# Fitting a nanobody to a DUF1810 protein

How can a binder cover exposed hydrophobic side chains when charged groups sit right beside them? That is the problem on this DUF1810 domain-containing protein from Flavobacterium, where helices and loops bring phenylalanine, isoleucine and leucine together with lysines and a glutamate.

Target sequence: MHSNIALEKYLQAQENTYLQALSEIKAGKKQSHWIWFIFPTIASRFAPTEYNIKYALQSKQEAIDYLNHPILGQRLIEVTTELFKSPTTNIQDIFPKPDIKKIKACMTLFYKIAPEIDMFQKVIIKYFLAEFDQTTMQLVDNL

Starting nanobody: EVQLVESGGGLVQAGGSLRLSCVASGITIDDLILAWYRQPPGNERDWVATIYKDKTAYADSVKGRFTVSRDNAKNTLYLQMNSLEPEDTATYYCWDVNNEIWGQGTLVTVSS

Backbone model:
Amino acid sequence: MHSNIALEKYLQAQENTYLQALSEIKAGKKQSHWIWFIFPTIASRFAPTEYNIKYALQSKQEAIDYLNHPILGQRLIEVTTELFKSPTTNIQDIFPKPDIKKIKACMTLFYKIAPEIDMFQKVIIKYFLAEFDQTTMQLVDNL
Amino acid sequence: EVQLVESGGGLVQAGGSLRLSCVASGITIDDLILAWYRQPPGNERDWVATIYKDKTAYADSVKGRFTVSRDNAKNTLYLQMNSLEPEDTATYYCWDVNNEIWGQGTLVTVSS
Repeated sequence: MHSNIALEKYLQAQENTYLQALSEIKAGKKQSHWIWFIFPTIASRFAPTEYNIKYALQSKQEAIDYLNHPILGQRLIEVTTELFKSPTTNIQDIFPKPDIKKIKACMTLFYKIAPEIDMFQKVIIKYFLAEFDQTTMQLVDNL
Repeated sequence: EVQLVESGGGLVQAGGSLRLSCVASGITIDDLILAWYRQPPGNERDWVATIYKDKTAYADSVKGRFTVSRDNAKNTLYLQMNSLEPEDTATYYCWDVNNEIWGQGTLVTVSS
């Protein structure tokens, strides 16, 4: 019950931005501000700034609820698939450096909770030479 | 047409060694990100190792026992598997990450 209400902020943030984010990834270059709610990360992974706090997933269960959400989960898989399909193998061509760390953390989080969805691991292999975000791994196990 | 063909699988006793090969055709491997995966009987494919130029990464379960390498002149990716255990029994696949191409696999069976 409360987890569904907690996810509403992502739907609201994505209402006017998801298609723009998807288009920018398909074009191979992020140009606007959407990293926090398109590629969410686990709580405490990043510095406690306003947007990092607002759009952090608070627990393993909340990440599961996000992925199982009929809109948010499908969008995450779609945007991740388009990121993987980019013709570059250098993620710096697509994202600025602070966002690169969030991509790695987000893919690690969702691979950890749903290893059967191989697209998350494929992004890690392609852009990070299979180096997962160990801090995210530890946080998911402890939250 | 781009193809990857694995070879070198077979039956080996625990503690033994095998070297798998993956020969690429239709593309040169020099700038590719290449990976080995394995699929144990009745299970999902698991990542084993990745190589990009001179950089390598390994799954925890194989670190220290397996070595991935390549020979650009032969257009071939290798997996040297030492200290094999029954849990290493699987079909081993090579994967061209850049083009999303898989080989057909080679079976490794490790007997106790």

All structures and outcomes here are computed, by comparing predicted interfaces, rather than measured. Each variant makes one edit to the current lead, the best design so far. Numbering is sequential along each chain, not by an antibody scheme.

## CDR2 and CDR3 at the target's helix and loop

The binder's K55, in CDR2, packs against target L129. Does K55Y weaken the hold? Yes, the predicted hold is reduced. Tyrosine packs on target L129 and E131 and hydrogen-bonds to E131 and the L129 backbone, while binder I33 also reaches L129. These gains leave the decline unexplained.

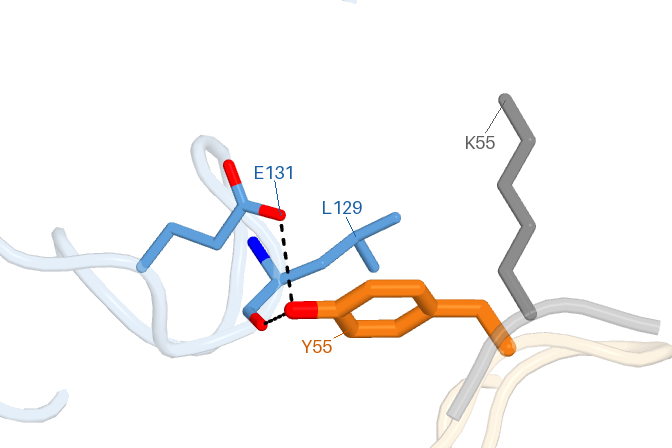
K55Y beside target L129 and E131, with the old side chain gray, the new one orange and target residues blue. Throughout, dashed lines are the polar contacts of just the one model drawn; the text follows the consensus of the predictions, so the two can differ.

In CDR3, V97 rests on target K126. Would V97W count as affinity maturation? No, it sharply erodes predicted affinity. No reliable binding pose emerges, perhaps because the indole needs more room than this spot offers.

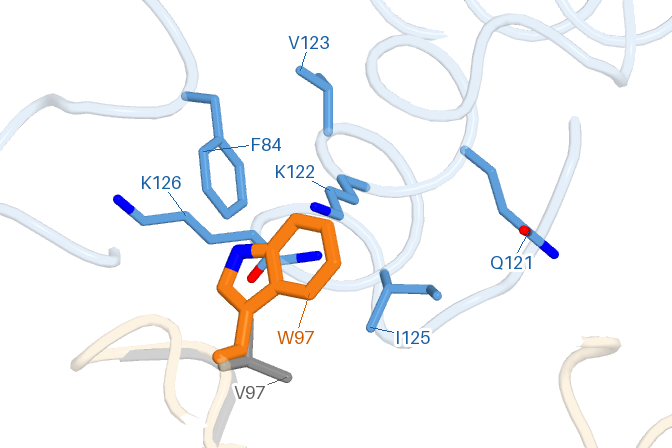
V97W laid onto the earlier design's pose, near target F84, K122, I125 and K126.

T50, in CDR2, only grazes target I125, L129 and A130. Where does T50Y rank against the current lead? Far below it in predicted binding. The model cannot place the binder with confidence, so the light contact may not mean there is space for a ring.

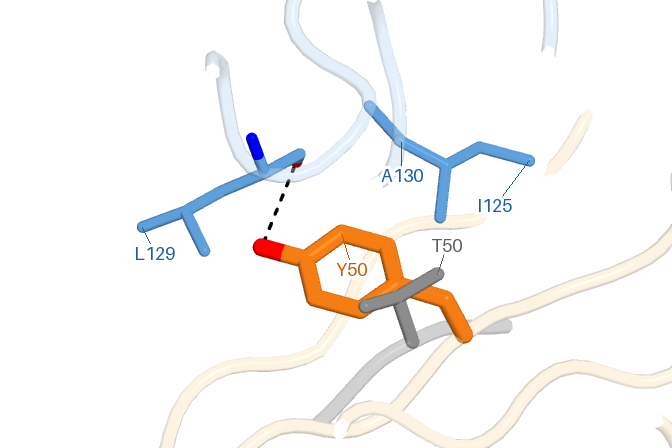
T50Y beside target I125, L129 and A130.

## Around target T89 and F84

I33, in CDR1, packs against target T89 and K126. True or false: with I33V, the nanobody binds less well. False; it is predicted to bind better, and this variant becomes the current lead.

Valine only brushes target T89, I125 and K126, but its neighbors gain. Binder Y52 shifts from target L129 to T89, V97 reaches target F84, and N98 hydrogen-bonds to T89. Removing a methyl group may let the surrounding loops settle closer.

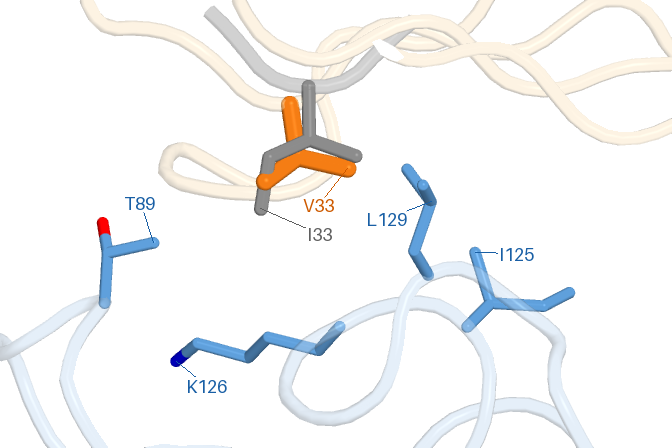
I33V beside target T89, I125, K126 and L129.

E100, in CDR3, lies against target F84. Does E100D bind better or worse? Better, by prediction, and the edit joins I33V in the current lead. Aspartate stays on F84 and forms a salt bridge with target K122, while binder W95 gains packing on target I125. The shorter side chain probably positions the same negative charge better for the lysine.

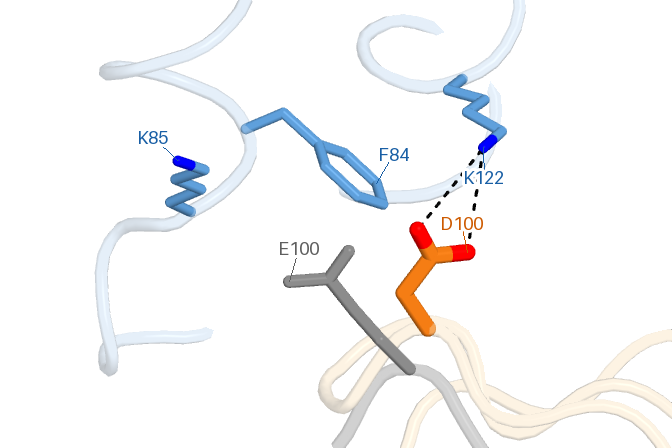
E100D beside target F84, K85 and K122.

## CDR2 along the target's loops

K55 still rests on target L129. Does K55F loosen the grip? Yes, the modelled grip is much weaker. Phenylalanine keeps that contact, but binder Y52 moves from target T89 back to L129, and V97 leaves target F84. The ring may disturb how the binder sits, although the decline with tyrosine came without such losses.

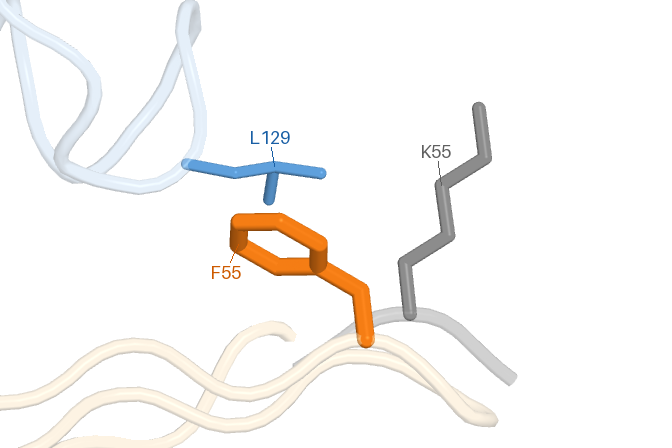
K55F beside target L129.

The binder's Y52 packs on target T89. Is Y52R an affinity-maturing edit? No, computed affinity falls. Arginine hydrogen-bonds to T89, but binder N98 loses its own bond to that residue. A flexible, charged chain seems a poor substitute for the ring's packing.

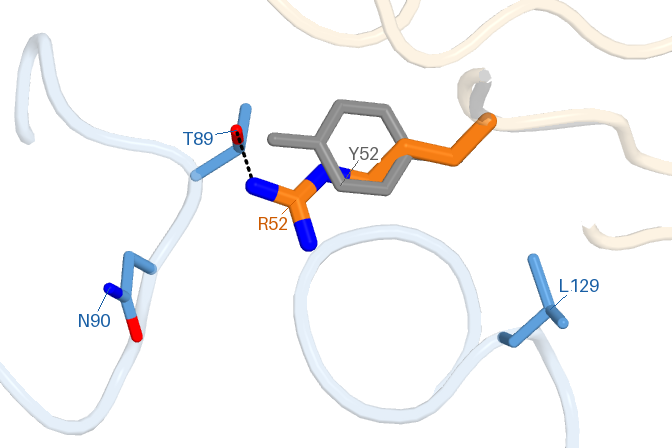
Y52R beside target T89, N90 and L129.

A57, also in CDR2, packs against target L129. How does A57N rank? Above the current lead in predicted binding, so it is carried forward with I33V and E100D. Asparagine preserves the packing and adds a hydrogen bond to the L129 backbone. Loops often leave backbone groups exposed, and a short amide likely suits this one.

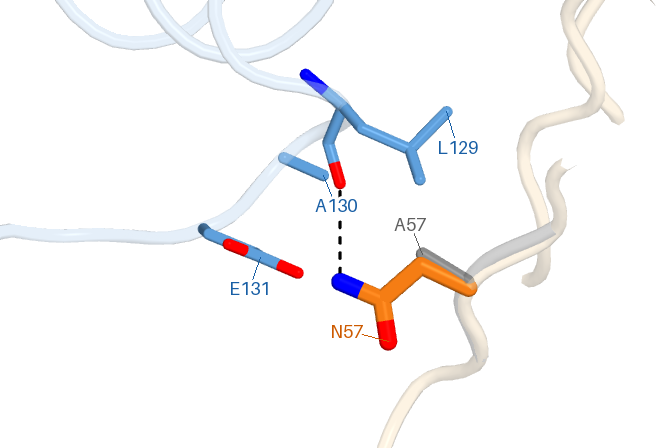
A57N beside target L129, A130 and E131.

## CDR3 and CDR1 against the helices

The binder's D100 touches target F84 and pairs with K122. True or false: D100S binds less well than the current lead. True, according to the prediction. Serine barely reaches F84 and has no charge for a salt bridge, which probably accounts for the drop.

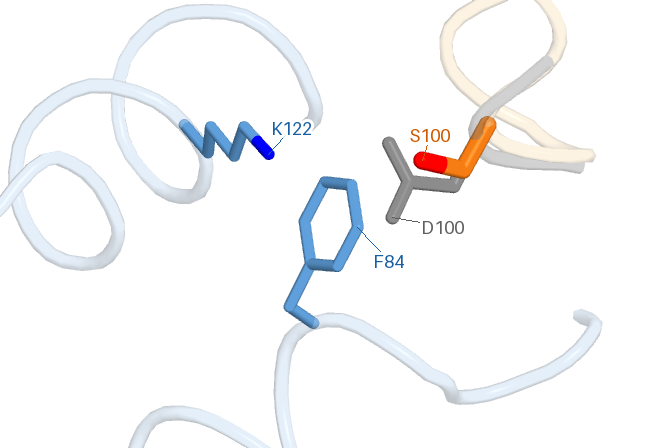
D100S beside target F84 and K122.

In the current lead, V97 contacts target F84, I125 and K126. Does V97W bind better or worse in this setting? Much worse, the model predicts. Again it finds no trustworthy pose, which suggests that the intervening edits have made no room for tryptophan.

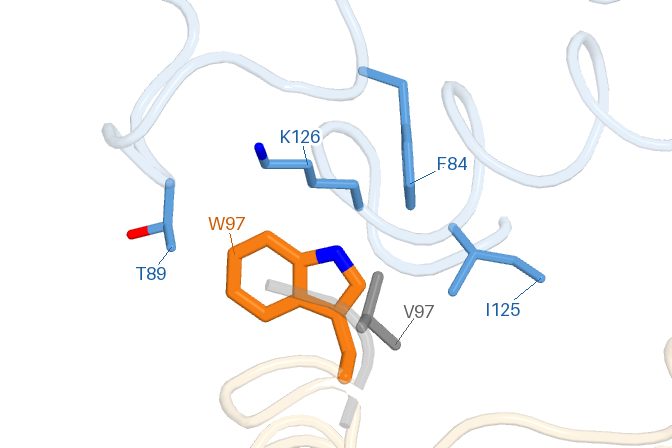
V97W beside target F84, T89, I125 and K126.

The binder's V33 lightly touches target T89, I125 and K126. Does V33L reduce the hold? Yes, the predicted reduction is large. Leucine packs on K126, but binder Y52 and N98 lose their contacts with T89, and N57 no longer packs on target L129. Like the original isoleucine, leucine may be big enough to hold its neighbors off the target.

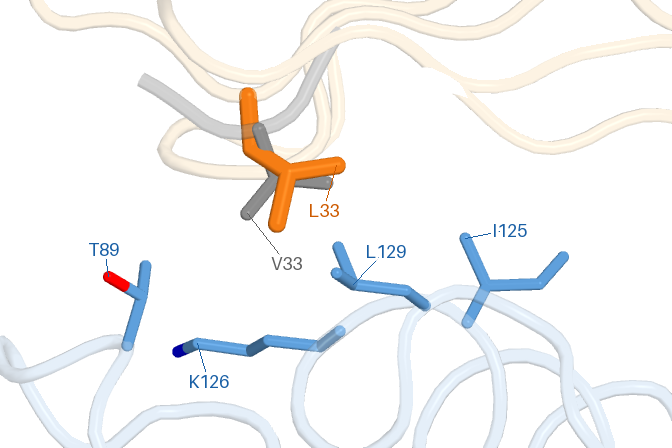
V33L beside target T89, I125, K126 and L129.

D100Q replaces the aspartate that lies on target F84 and bridges to K122. Does it mature affinity? No, predicted affinity drops steeply. Glutamine keeps the F84 contact, but the salt bridge goes and binder W95 loses packing on target I125. Touching F84 appears insufficient without the charge.

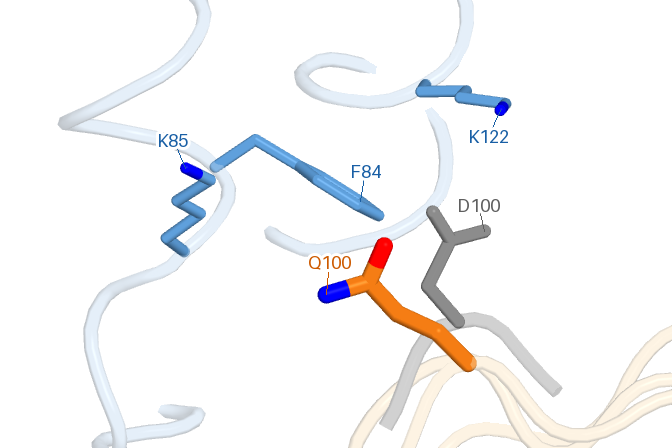
D100Q beside target F84, K85 and K122.

D100K reverses the charge of that same partner of target F84 and K122. Where should it rank? Far below the current lead in computed binding. The pose is too uncertain for contacts to be read, but repulsion between the new lysine and K122 is a plausible cause.

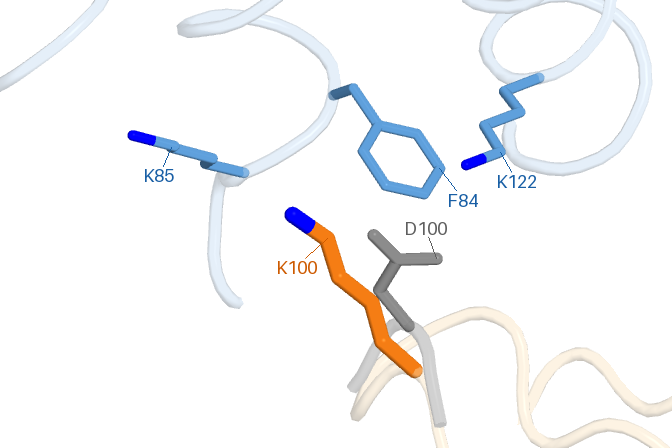
D100K beside target F84, K85 and K122.

## The surface from T89 to K122

Y52H puts a smaller ring in place of the tyrosine resting on target T89. True or false: binding suffers. True, it is expected to be weaker. Histidine only skims target T89 and L129. Binder V33 now packs on T89, but the N98 hydrogen bond disappears, as it does with arginine. Tyrosine may help support that bond.

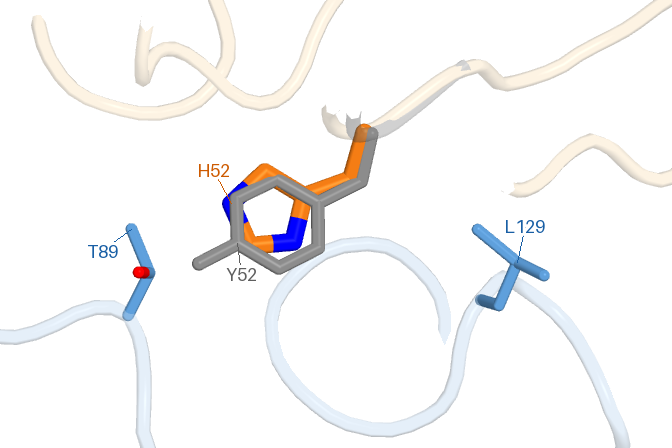
Y52H beside target T89 and L129.

V33T keeps the shape of the valine that grazes target T89, I125 and K126, but swaps a methyl for a hydroxyl. Is binding better or worse? Far worse, as modelled. Threonine makes the same faint contacts, so these do not explain the loss. One possibility is the cost of shielding a hydroxyl from water without giving it a partner.

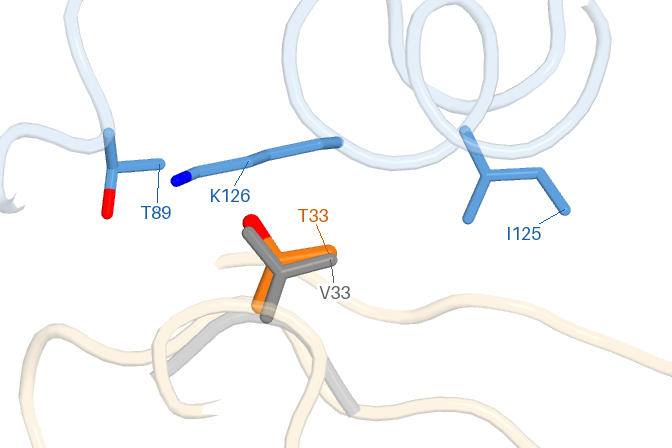
V33T beside target T89, I125 and K126.

V97Y changes the valine lying against target F84, I125 and K126. Does it weaken the hold? Yes, the computed hold is far weaker. As with tryptophan, no dependable pose is found, consistent with a space too tight for large aromatics.

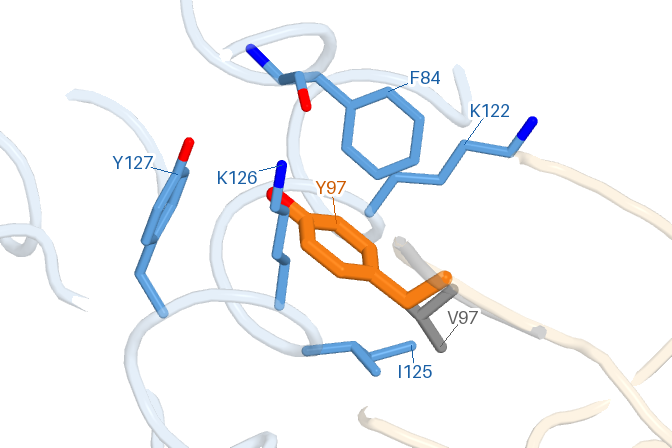
V97Y laid onto the earlier design's pose, near target F84, K122, I125, K126 and Y127.

D100A trims the side chain that meets target F84 and K122 to a methyl. Would this improve affinity? No, it is predicted to erode it heavily. Alanine makes no stable target contact, and binder W95 loses packing on target I125. Binder T50 gains packing on target L129 and N57 bonds to the A130 backbone, but these apparently cannot make up for the lost salt bridge and packing.

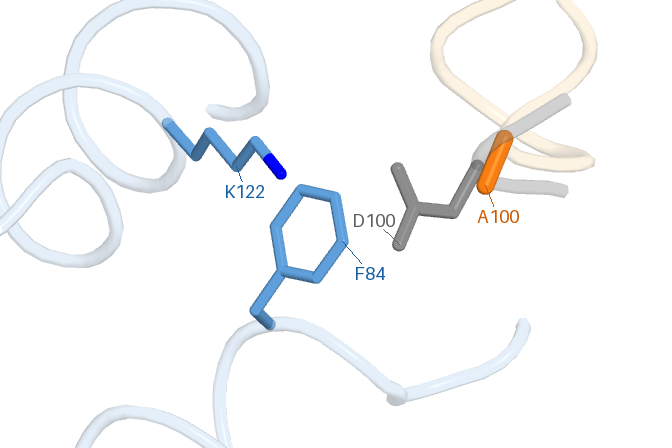
D100A beside target F84 and K122.

Y52G removes the side chain that packs on target T89. How does it rank against the current lead? Far below it in predicted binding. Glycine scarcely touches target L129, and although binder T50 now packs there, N98 again loses its bond to T89. Losing the ring probably leaves a gap and loosens CDR2.

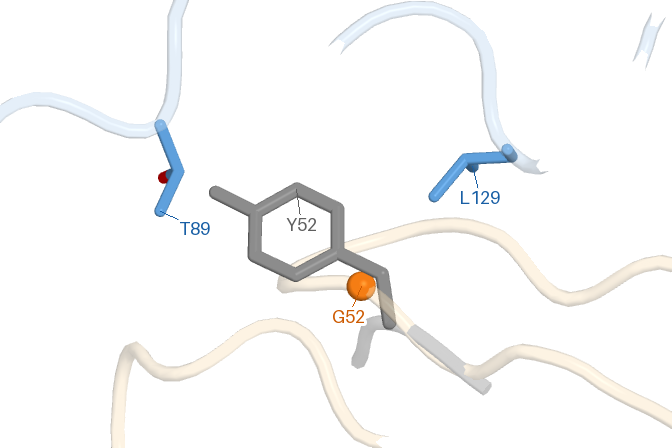
Y52G beside target T89 and L129.

## What this target wants from a binder

The best design carries I33V, A57N and E100D. It is predicted to bind far better than the starting nanobody, with a confidently modelled interface.

Final sequence: EVQLVESGGGLVQAGGSLRLSCVASGITIDDLVLAWYRQPPGNERDWVATIYKDKTNYADSVKGRFTVSRDNAKNTLYLQMNSLEPEDTATYYCWDVNNDIWGQGTLVTVSS

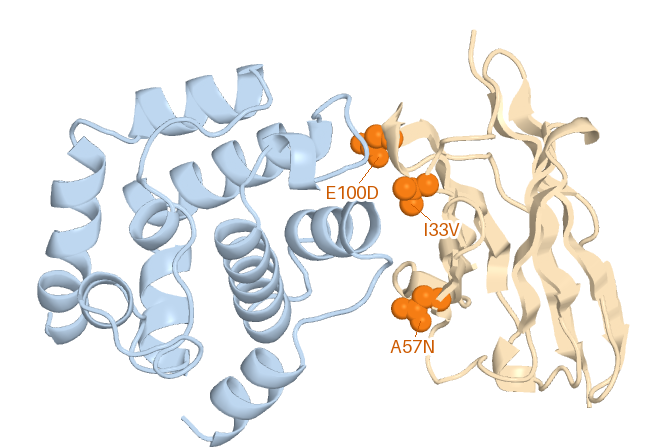
The whole final complex, with the target pale blue, the binder pale orange and the side chains that differ from the start as orange spheres.

The predictions favor hydrophobic cover for target F84 and I125, supplied by binder W95 and V97, with framework Y37 and W47 also on I125. Of these, only V97 is edited, so the aromatics' roles rest on modelled contacts alone.

Around that core, they favor aspartate at binder position 100 to pair with target K122, and asparagine at 57 to bond with the L129 backbone. Target T89 is best served by tyrosine at 52 alongside the hydrogen bond from binder N98. Position 33 does best with small, nonpolar valine, and lysine at 55 beats both rings tried.

The predictions argue against large aromatics at binder positions 50 and 97, a bigger or polar residue at 33, replacing the tyrosine at 52, and losing the negative charge at 100. Extra contacts alone do not ensure better predicted binding, so check what each edit does to its neighbors.